Biochemist: The target is a CRISPR-associated protein of the Csx3 family: MKEDVLFELEEKEKYTILSFRMEKNLVPSALYNLSPPNVNTRKGLILNGRGPIWLYAFLVHFYHPTPFLAVYDPRVGAVVIASHVPEFRPGDVLDIYLGEG

The starting antibody Fv is: VH: EVQLVQSGAEVKKPGSSVKVSCKASGGTFSNYAISWVRQAPGQGLEWMGVIDTSYGVANYAQKFQGRVTITADESTSTAYMELSSLRSEDTAVYYCARTPGEGTSILALAYWGQGTLVTVSS VL: NFMLTQPHSVSESPGKTVTISCTRSSGDIGRFSVQWYQQRPGSAPTTVIYDSNKRPSGVPDRFSGSIDSSSNSASLTISGLKTEDEADYYCQSRDNSELIGVFGGGTKLTVL

In silico complex, binder last:
């Protein structure tokens, strides 16, 4: 079966970028079998992709244990959503350019 | 090597519009953003706006909001800046500039165009 | 928004070291990258520092960038000063809330 969400990981020195894309419209039942990739839990994580609001919410919850978690917004940068380290707090912006994955 | 080549100088009357092009060539597979920066005679650099050519999202300085439109055509690797309702104060050299690639500041300007002189006179 | 303040001019002799400051009026300068641009008379700007302390390919290592959180400022340092370094220098950073760039007013470097 073809996967509904395609993930790509790019591990950097200070964080990991998890890019995702969908070849077709995603329906909520896709979450039943969604298996997001394992990541290096000693590094922060940046989510980068076009997707529905509930997919982002699912991924944010799934990866909450990472040192910090950010989502990429091309109007702003990588917005920190959650952090377990003192260097970052929710609402901080990482000023990095990421293109659409 | 990345190169940015801009359209030629223009002379405009007050109240008209100008559209400056910026063609990117060289480099490979990297996504990038294009900023537009102007410099009035004898003055410093002034940031106008940026477009993310991958997501197609533009952001503008407040001063130019409502008068500037920044667009990109991926098929031709060309970005455009259109400034409307021109005034004599808009006389300047207009530059496009491009990010090095992904992973840097979105406003980091690594490659610069040659500049386009726009003169607004009655 | 915020402002970036630079000295209007600095001067120094060939072979010496010069530092150009860039002070941020509000918000922590260390949270956002600072770029430095060089502009020789009659020419387009070129980039000498991006991401606060990185040099583009072809920029000599005598150019360096740094951040001082206590004064809320960034600095461009040029060692082994050469006459070809005579130019205007601009710092740049961004706003926290919106993707908006801000340039400093520029510093004219004279090499005497």
């Amino acid at each position: 079966m073809k996967e509904d969400v395609l993930f790509e990981l790019e591990e950097k020195e200070k964080y990991t970028i998890l890019s995702f894309r969908m070849e077709k419209n995603l329906v909520p039942s896709a979450l039943y079998n969604l298996s997001p990739p394992n990541v290096n839990t000693r590094k922060g994580l940046i989510l980068n992709g076009r997707g529905p609001i509930w997919l982002y919410a699912f991924l944010v919850h799934f990866y909450h244990p990472t040192p910090f978690l950010a989502v990429y917004d091309p109007r702003v940068g990588a917005v920190v959503i959650a952090s377990h380290v003192p260097e970052f707090r929710p609402g901080d912006v990482l000023d990095i350019y990421l293109g659409e994955g | 090597e990345v190169q940015l080549v801009q359209s030629g100088a223009e002379v405009k009357k007050p109240g008209s519009s100008v559209k400056v092009s910026c063609k990117a060539s060289g480099g490979t597979f990297s996504n990038y953003a294009i900023s537009w920066v102007r410099q009035a005679p004898g003055q410093g650099l002034e940031w106008m706006g940026v477009i993310d050519t991958s997501y197609g999202v533009a952001n503008y300085a407040q001063k130019f909001q409502g008068r500037v439109t920044i667009t990109a055509d991926e098929s031709t690797s060309t970005a455009y800046m259109e400034l409307s309702s021109l005034r004599s104060e808009d006389t300047a050299v207009y530059y496009c500039a491009r990010t090095p690639g992904e992973g840097t500041s979105i406003l980091a300007l690594a490659y610069w165009g040659q500049g386009t002189l726009v003169t607004v006179s009655s | 928004n915020f402002m970036l303040t630079q000295p209007h001019s600095v001067s120094e002799s060939p072979g010496k070291t010069v530092t150009i400051s860039c002070t941020r009026s509000s918000g922590d300068i260390g949270r956002f990258s600072v770029q430095w641009y060089q502009q020789r008379p009659g020419s387009a700007p070129t980039t000498v520092i991006y991401d606060s302390n990185k040099r583009p390919s072809g920029v000599p290592d005598r150019f360096s960038g740094s951040i001082d959180s206590s004064s809320n400022s960034a600095s461009l340092t040029i060692s082994g000063l050469k006459t070809e370094d005579e130019a205007d220098y601009y710092c740049q950073s961004r706003d926290n809330s919106e993707l908006i760039g801000v340039f400093g007013g520029g510093t004219k470097l004279t090499v005497l």

Structural biologist: All structures and binding outcomes here are computed predictions, not measurements.

Biochemist: I number each chain sequentially, marking heavy-chain residues H: and light-chain residues L:, with target residues unprefixed. Would H:asparagine 59 to phenylalanine hurt the binder's grip?

Structural biologist: Yes, predicted binding weakens. H:Asn59, in CDR-H2, only grazes Pro74 and Arg75, and the aromatic ring finds no lasting contact. The starting antibody remains the working design.

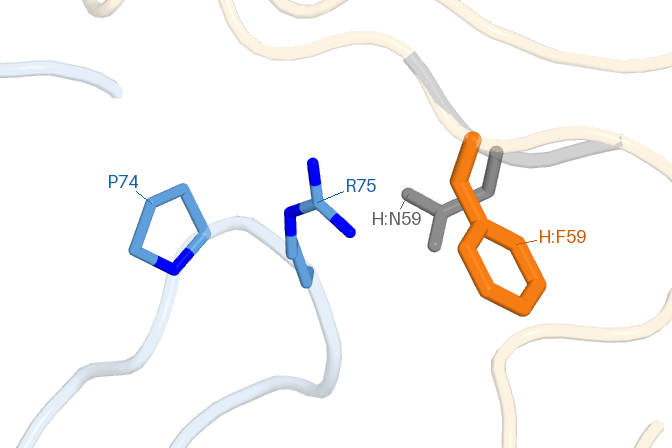
H:asparagine 59 to phenylalanine near Pro74 and Arg75, with the old side chain gray, the new one orange and target residues blue. Throughout, dashed lines are the polar contacts of just the one model drawn; some don't hold up in repeat predictions, and the text doesn't count them.

Biochemist: With H:aspartate 52 to leucine, H:glycine 103 to tryptophan and H:threonine 104 to glycine, would binding get stronger?

Structural biologist: No, it is predicted to weaken sharply, with no reliable placement. All three original residues hydrogen-bond to Tyr97, the latter two backbone to backbone. Disturbing that network probably matters, though no single edit can be blamed.

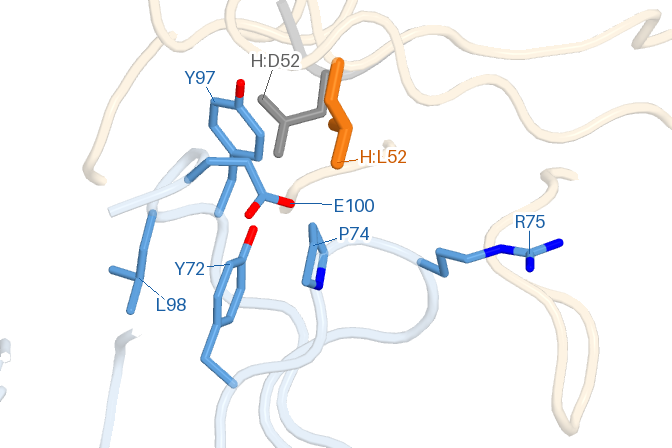
H:aspartate 52 to leucine near Tyr72, Pro74 and Tyr97.

Biochemist: Does H:serine 105 to histidine leave binding intact?

Structural biologist: No, modelled binding is badly impaired, and the pose becomes uncertain. H:Ser105 in CDR-H3 hydrogen-bonds to Asp95, and a ring may not fit where that small hydroxyl sits.

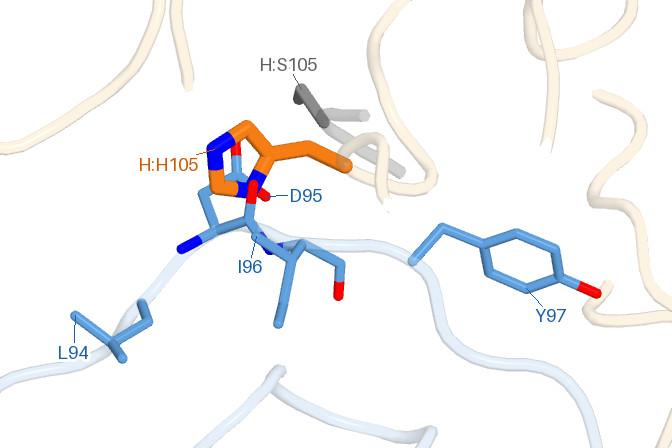
H:serine 105 to histidine, overlaid on the earlier pose near Asp95 and Ile96.

Biochemist: With H:tyrosine 55 to arginine, H:threonine 99 to asparagine and L:asparagine 96 to serine, does it hold on as well?

Structural biologist: Yes, and the prediction is even better. H:Arg55 keeps tyrosine's hydrogen bond to Asn48 and its packing against Tyr72, Pro74 and Glu100. It leaves Arg50 and Gly99 but bonds to Leu98's backbone, and its charge may suit Glu100. The other two positions remain marginal, though their share of the gain is unknown. All three edits enter the working design.

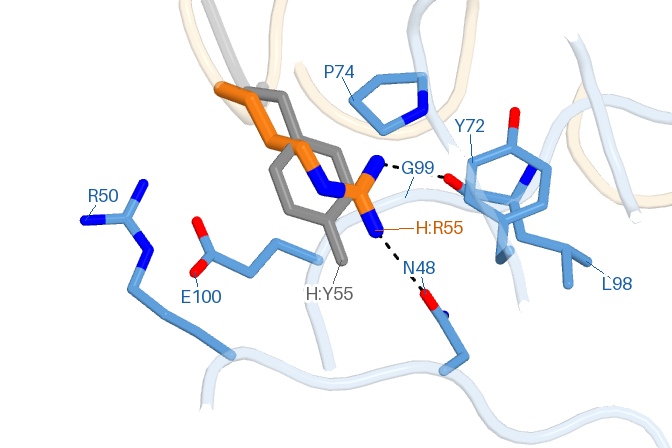
H:tyrosine 55 to arginine near Asn48, Leu98 and Glu100.

Biochemist: Would L:phenylalanine 32 to methionine hurt the grip?

Structural biologist: No, the predicted grip improves, so the edit stays. Both side chains lie against Val93 and Asp95 from CDR-L1, but flexible methionine may fit better. Elsewhere, H:Ser54 gains a hydrogen bond to Tyr97 as H:Ser30 loses one, and H:Arg55 adds one to Gly99's backbone.

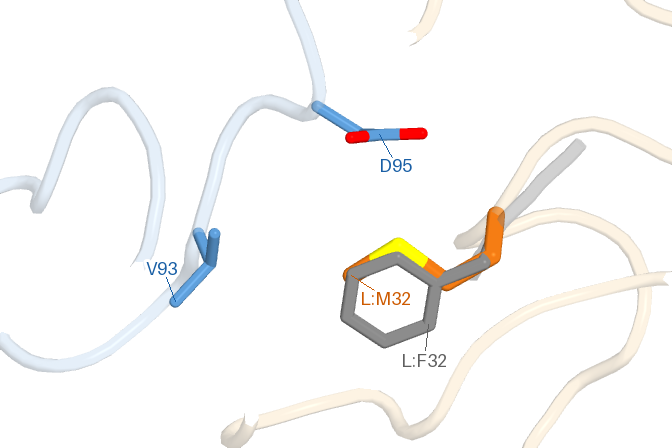
L:phenylalanine 32 to methionine beside Val93 and Asp95.

Biochemist: If it carried H:alanine 33 to phenylalanine, H:arginine 55 to tyrosine and H:valine 57 to threonine, would binding strengthen?

Structural biologist: No, computed binding drops steeply, and no convincing pose emerges. The step alters H:Ala33 against Tyr97, H:Val57 against Pro74 and Arg75, and the arginine's network together. Crowding at Tyr97 is one possible cause.

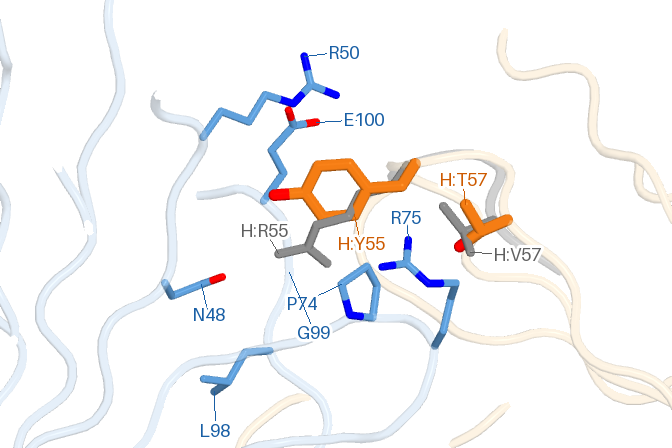
H:arginine 55 to tyrosine and H:valine 57 to threonine, overlaid on the earlier pose near Asn48, Pro74 and Arg75.

Biochemist: Do H:aspartate 52 to asparagine, H:arginine 55 to tyrosine and H:isoleucine 106 to arginine leave binding intact?

Structural biologist: No, predicted binding suffers greatly. H:Asn52 still bonds to Tyr97, but H:Tyr55 lacks arginine's bonds to the Leu98 and Gly99 backbone. H:Arg106 reaches Pro74's backbone while giving up Asp95 and Ile96. Three charges change at once, so the cause is unresolved.

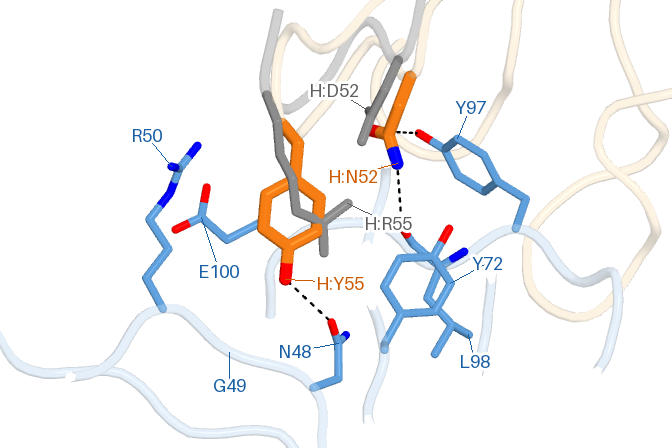
H:arginine 55 to tyrosine and H:aspartate 52 to asparagine near Asn48, Tyr97 and Leu98.

Biochemist: Does the H:valine 57 to phenylalanine variant hold on as well as before?

Structural biologist: No, it is expected to hold less well. The ring still meets Pro74 and Arg75, but neighbouring H:Asn59 loses its packing and hydrogen bond with Arg75, perhaps displaced by the added bulk.

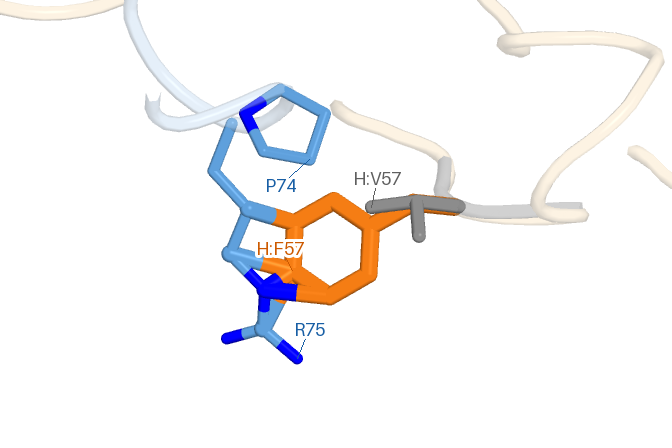
H:valine 57 to phenylalanine beside Pro74 and Arg75.

Biochemist: Would H:aspartate 52 to glutamate hurt the grip?

Structural biologist: Yes, severely, in the prediction. The longer acid hydrogen-bonds to Tyr72 instead of Tyr97, while H:Ser54 and H:Asn59 lose bonds to the target backbone. Since the charge is unchanged, reach seems to matter here.

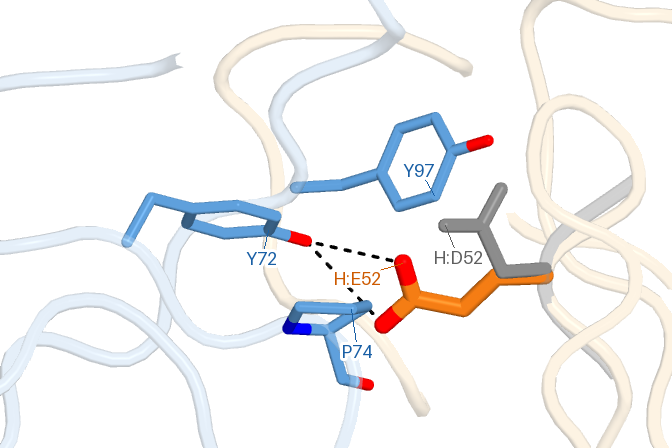
H:aspartate 52 to glutamate among Tyr72, Pro74 and Tyr97.

Biochemist: If it carried L:serine 33 to threonine, would binding get stronger?

Structural biologist: No, modelled binding stays about the same. Either small hydroxyl residue only brushes Asp95, and the working design keeps serine.

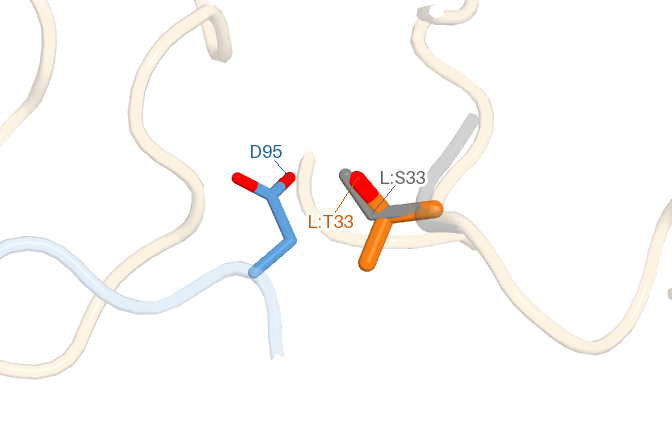
L:serine 33 to threonine near Asp95.

Biochemist: Does H:glycine 101 to valine leave binding intact?

Structural biologist: No, it impairs predicted binding. Glycine scarcely reaches Tyr97, valine makes no stable contact, and H:Asn59 stops packing against Arg75. Direct contacts explain little; CDR-H3 may need glycine's backbone freedom.

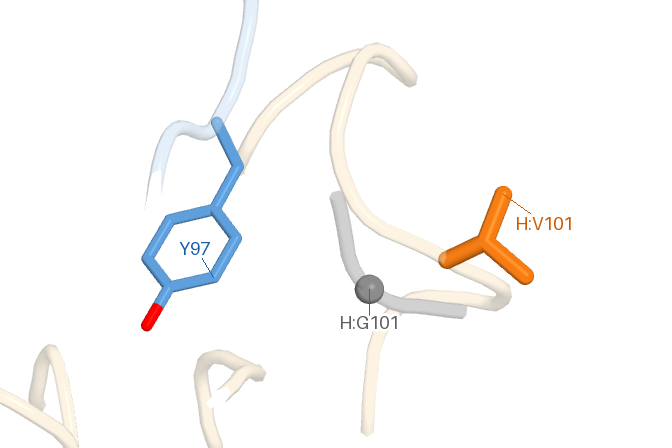
H:glycine 101 to valine near Tyr97.

Biochemist: With H:threonine 104 to isoleucine, does it still hold on as well?

Structural biologist: Yes, it is predicted to hold better, and the edit joins the working design. Both residues bond to Tyr97 backbone to backbone, so the benefit looks indirect. H:Asn31 and H:Glu102 gain packing against Tyr97, while H:Ala33 loses it and H:Ile106 releases Asp95 and Ile96.

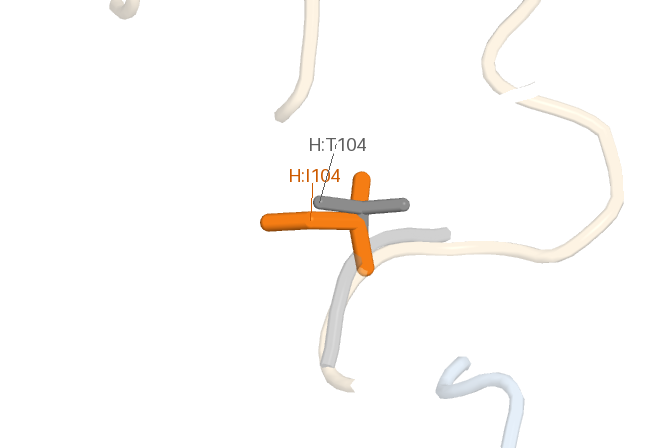
H:threonine 104 to isoleucine, with no target residue close enough to draw.

Biochemist: Would H:arginine 55 to threonine hurt the grip?

Structural biologist: Yes, computed binding is far weaker. Threonine touches Pro74 and Glu100 but appears too short for the rest: the hydrogen bonds to Asn48, Leu98 and Gly99 vanish, along with the Tyr72 contact.

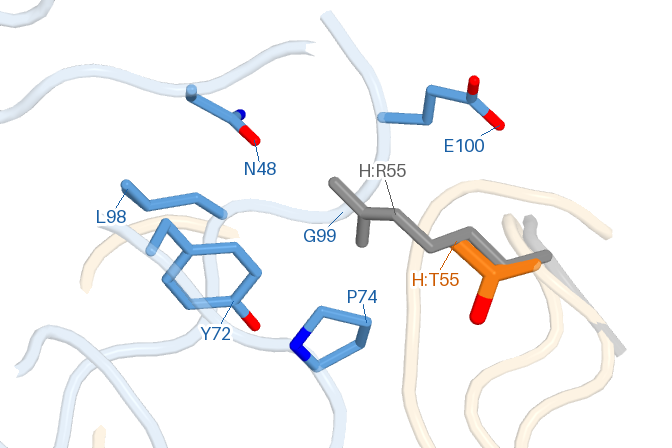
H:arginine 55 to threonine near Asn48, Tyr72 and Glu100.

Biochemist: With H:arginine 55 to tryptophan, H:glycine 101 to glutamine and L:leucine 99 to threonine, would binding strengthen?

Structural biologist: No, it is expected to weaken greatly. Tryptophan packs broadly but loses the bonds to Asn48 and Gly99. H:Gln101 stays peripheral, and L:Thr99 trades packing against Arg75 for bonds to the Arg75 and Val76 backbone. The new contacts apparently cannot offset the combined losses.

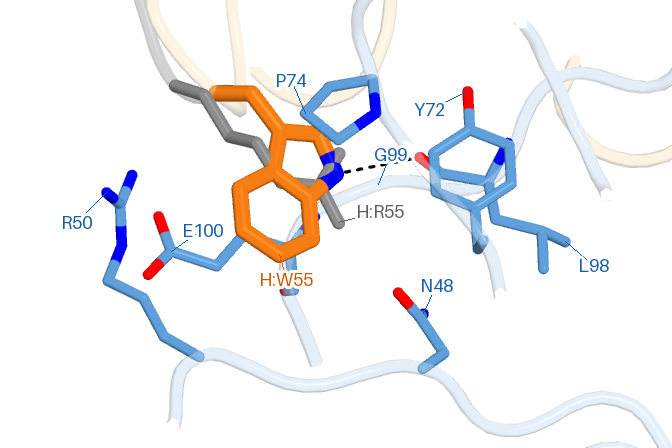
H:arginine 55 to tryptophan near Asn48, Arg50 and Tyr72.

Biochemist: Do H:valine 57 to leucine, H:isoleucine 106 to valine and L:serine 33 to threonine leave binding intact?

Structural biologist: No, modelled binding declines. H:Leu57 contacts Pro74 instead of Arg75, while H:Val106 keeps Tyr97 and L:Thr33 keeps Asp95. Like charges also draw close, H:Glu102 to Glu10 and L:Arg31 to Arg89, which may contribute.

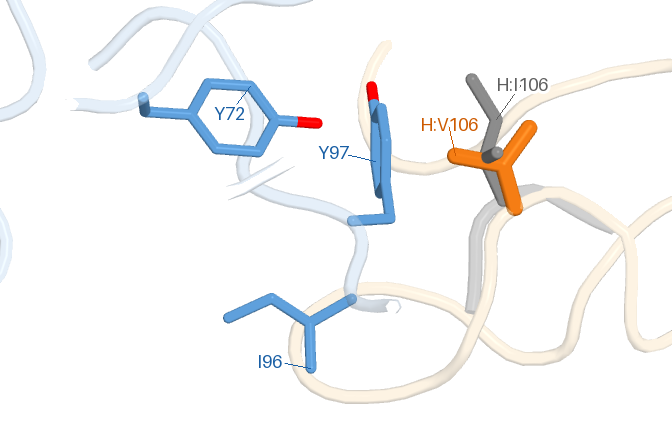
H:isoleucine 106 to valine near Tyr72, Ile96 and Tyr97.

Biochemist: With H:tyrosine 32 to leucine, H:serine 54 to asparagine and H:glycine 101 to proline, does it hold on as well?

Structural biologist: No, its predicted hold is much poorer. H:Leu32 retains the backbone bond to Tyr97, but H:Asn54 loses serine's bonds to Tyr97 and Glu100. Proline has no persistent contact and may distort CDR-H3, since adjacent H:Glu102 loses contacts along Tyr97 to Gly99.

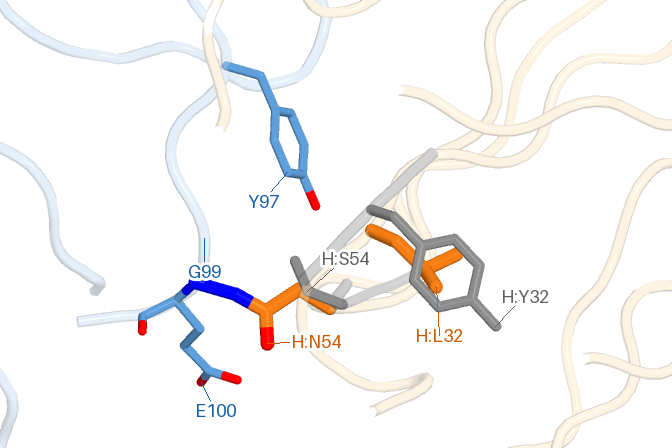
H:serine 54 to asparagine and H:tyrosine 32 to leucine near Tyr97, Gly99 and Glu100.

Biochemist: Would H:tyrosine 32 to isoleucine hurt the grip?

Structural biologist: No, binding is predicted to hold steady, despite some lost contacts at H:Asn31 and H:Ser54. This CDR-H1 position bonds to Tyr97 through its backbone either way, which probably explains the tolerance. The working design keeps tyrosine.

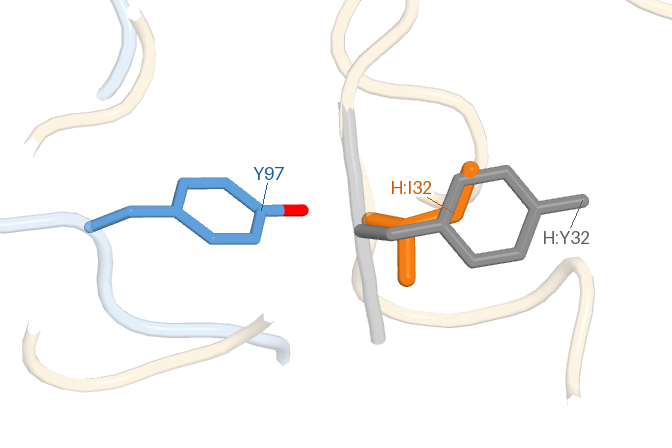
H:tyrosine 32 to isoleucine near Tyr97.

Biochemist: If it carried L:arginine 94 to tyrosine, would binding get stronger?

Structural biologist: No, predicted binding falls sharply, leaving no dependable pose. L:Arg94 in CDR-L3 forms a salt bridge with Asp95 and bonds to Val76's backbone. Neutral tyrosine cannot supply that charge pairing, a likely reason.

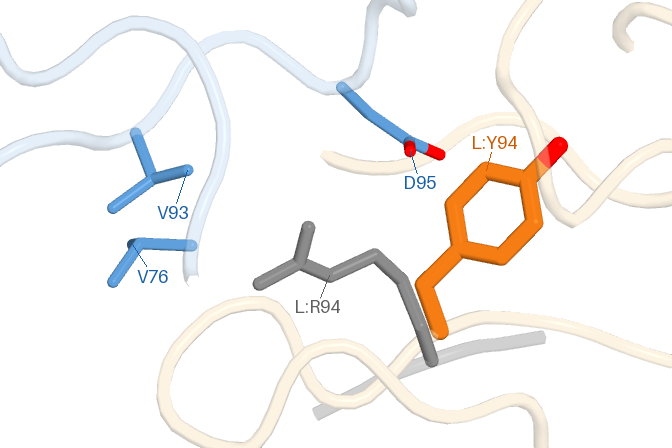
L:arginine 94 to tyrosine, overlaid on the earlier pose near Val76, Val93 and Asp95.

Biochemist: Which design comes out best?

Structural biologist: The working design, carrying H:tyrosine 55 to arginine, H:threonine 99 to asparagine, H:threonine 104 to isoleucine, L:phenylalanine 32 to methionine and L:asparagine 96 to serine. It is predicted to bind far better than the start, with a confidently modelled interface.

Its sequence is: VH: EVQLVQSGAEVKKPGSSVKVSCKASGGTFSNYAISWVRQAPGQGLEWMGVIDTSRGVANYAQKFQGRVTITADESTSTAYMELSSLRSEDTAVYYCARNPGEGISILALAYWGQGTLVTVSS VL: NFMLTQPHSVSESPGKTVTISCTRSSGDIGRMSVQWYQQRPGSAPTTVIYDSNKRPSGVPDRFSGSIDSSSNSASLTISGLKTEDEADYYCQSRDSSELIGVFGGGTKLTVL

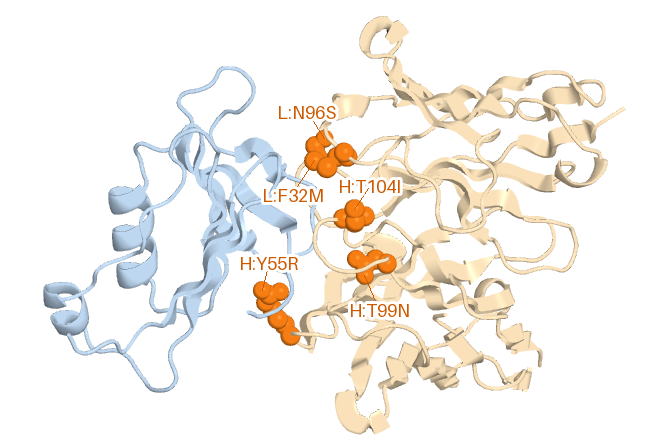
The whole final complex, with the target pale blue, the binder pale orange and side chains that differ from the start as orange spheres.

Biochemist: What does this target want from a binder?

Structural biologist: The predictions favor a hydrogen-bonded hold on the target loop from Asp95 to Glu100. Tyr97 is central, met by a short acid at H:52, a small hydroxyl at H:54, aliphatic packing at H:106 and the backbones of H:32, H:103 and H:104. Asp95 is best served by positive L:Arg94 and small, polar H:Ser105. At H:55, arginine has the length and hydrogen-bond donors to link Asn48 with the loop's backbone.

Around that core, they favor flexible methionine at L:32 against Val93, compact H:Val57 and polar H:Asn59 beside Arg75, and H:Gly101 and H:Ile104, probably for loop shape. They disfavor rings at H:57, H:59 and H:105, a longer acid at H:52, a short residue at H:55 and loss of the arginine at L:94. Isoleucine at H:32 or threonine at L:33 is tolerated alone, with no predicted gain.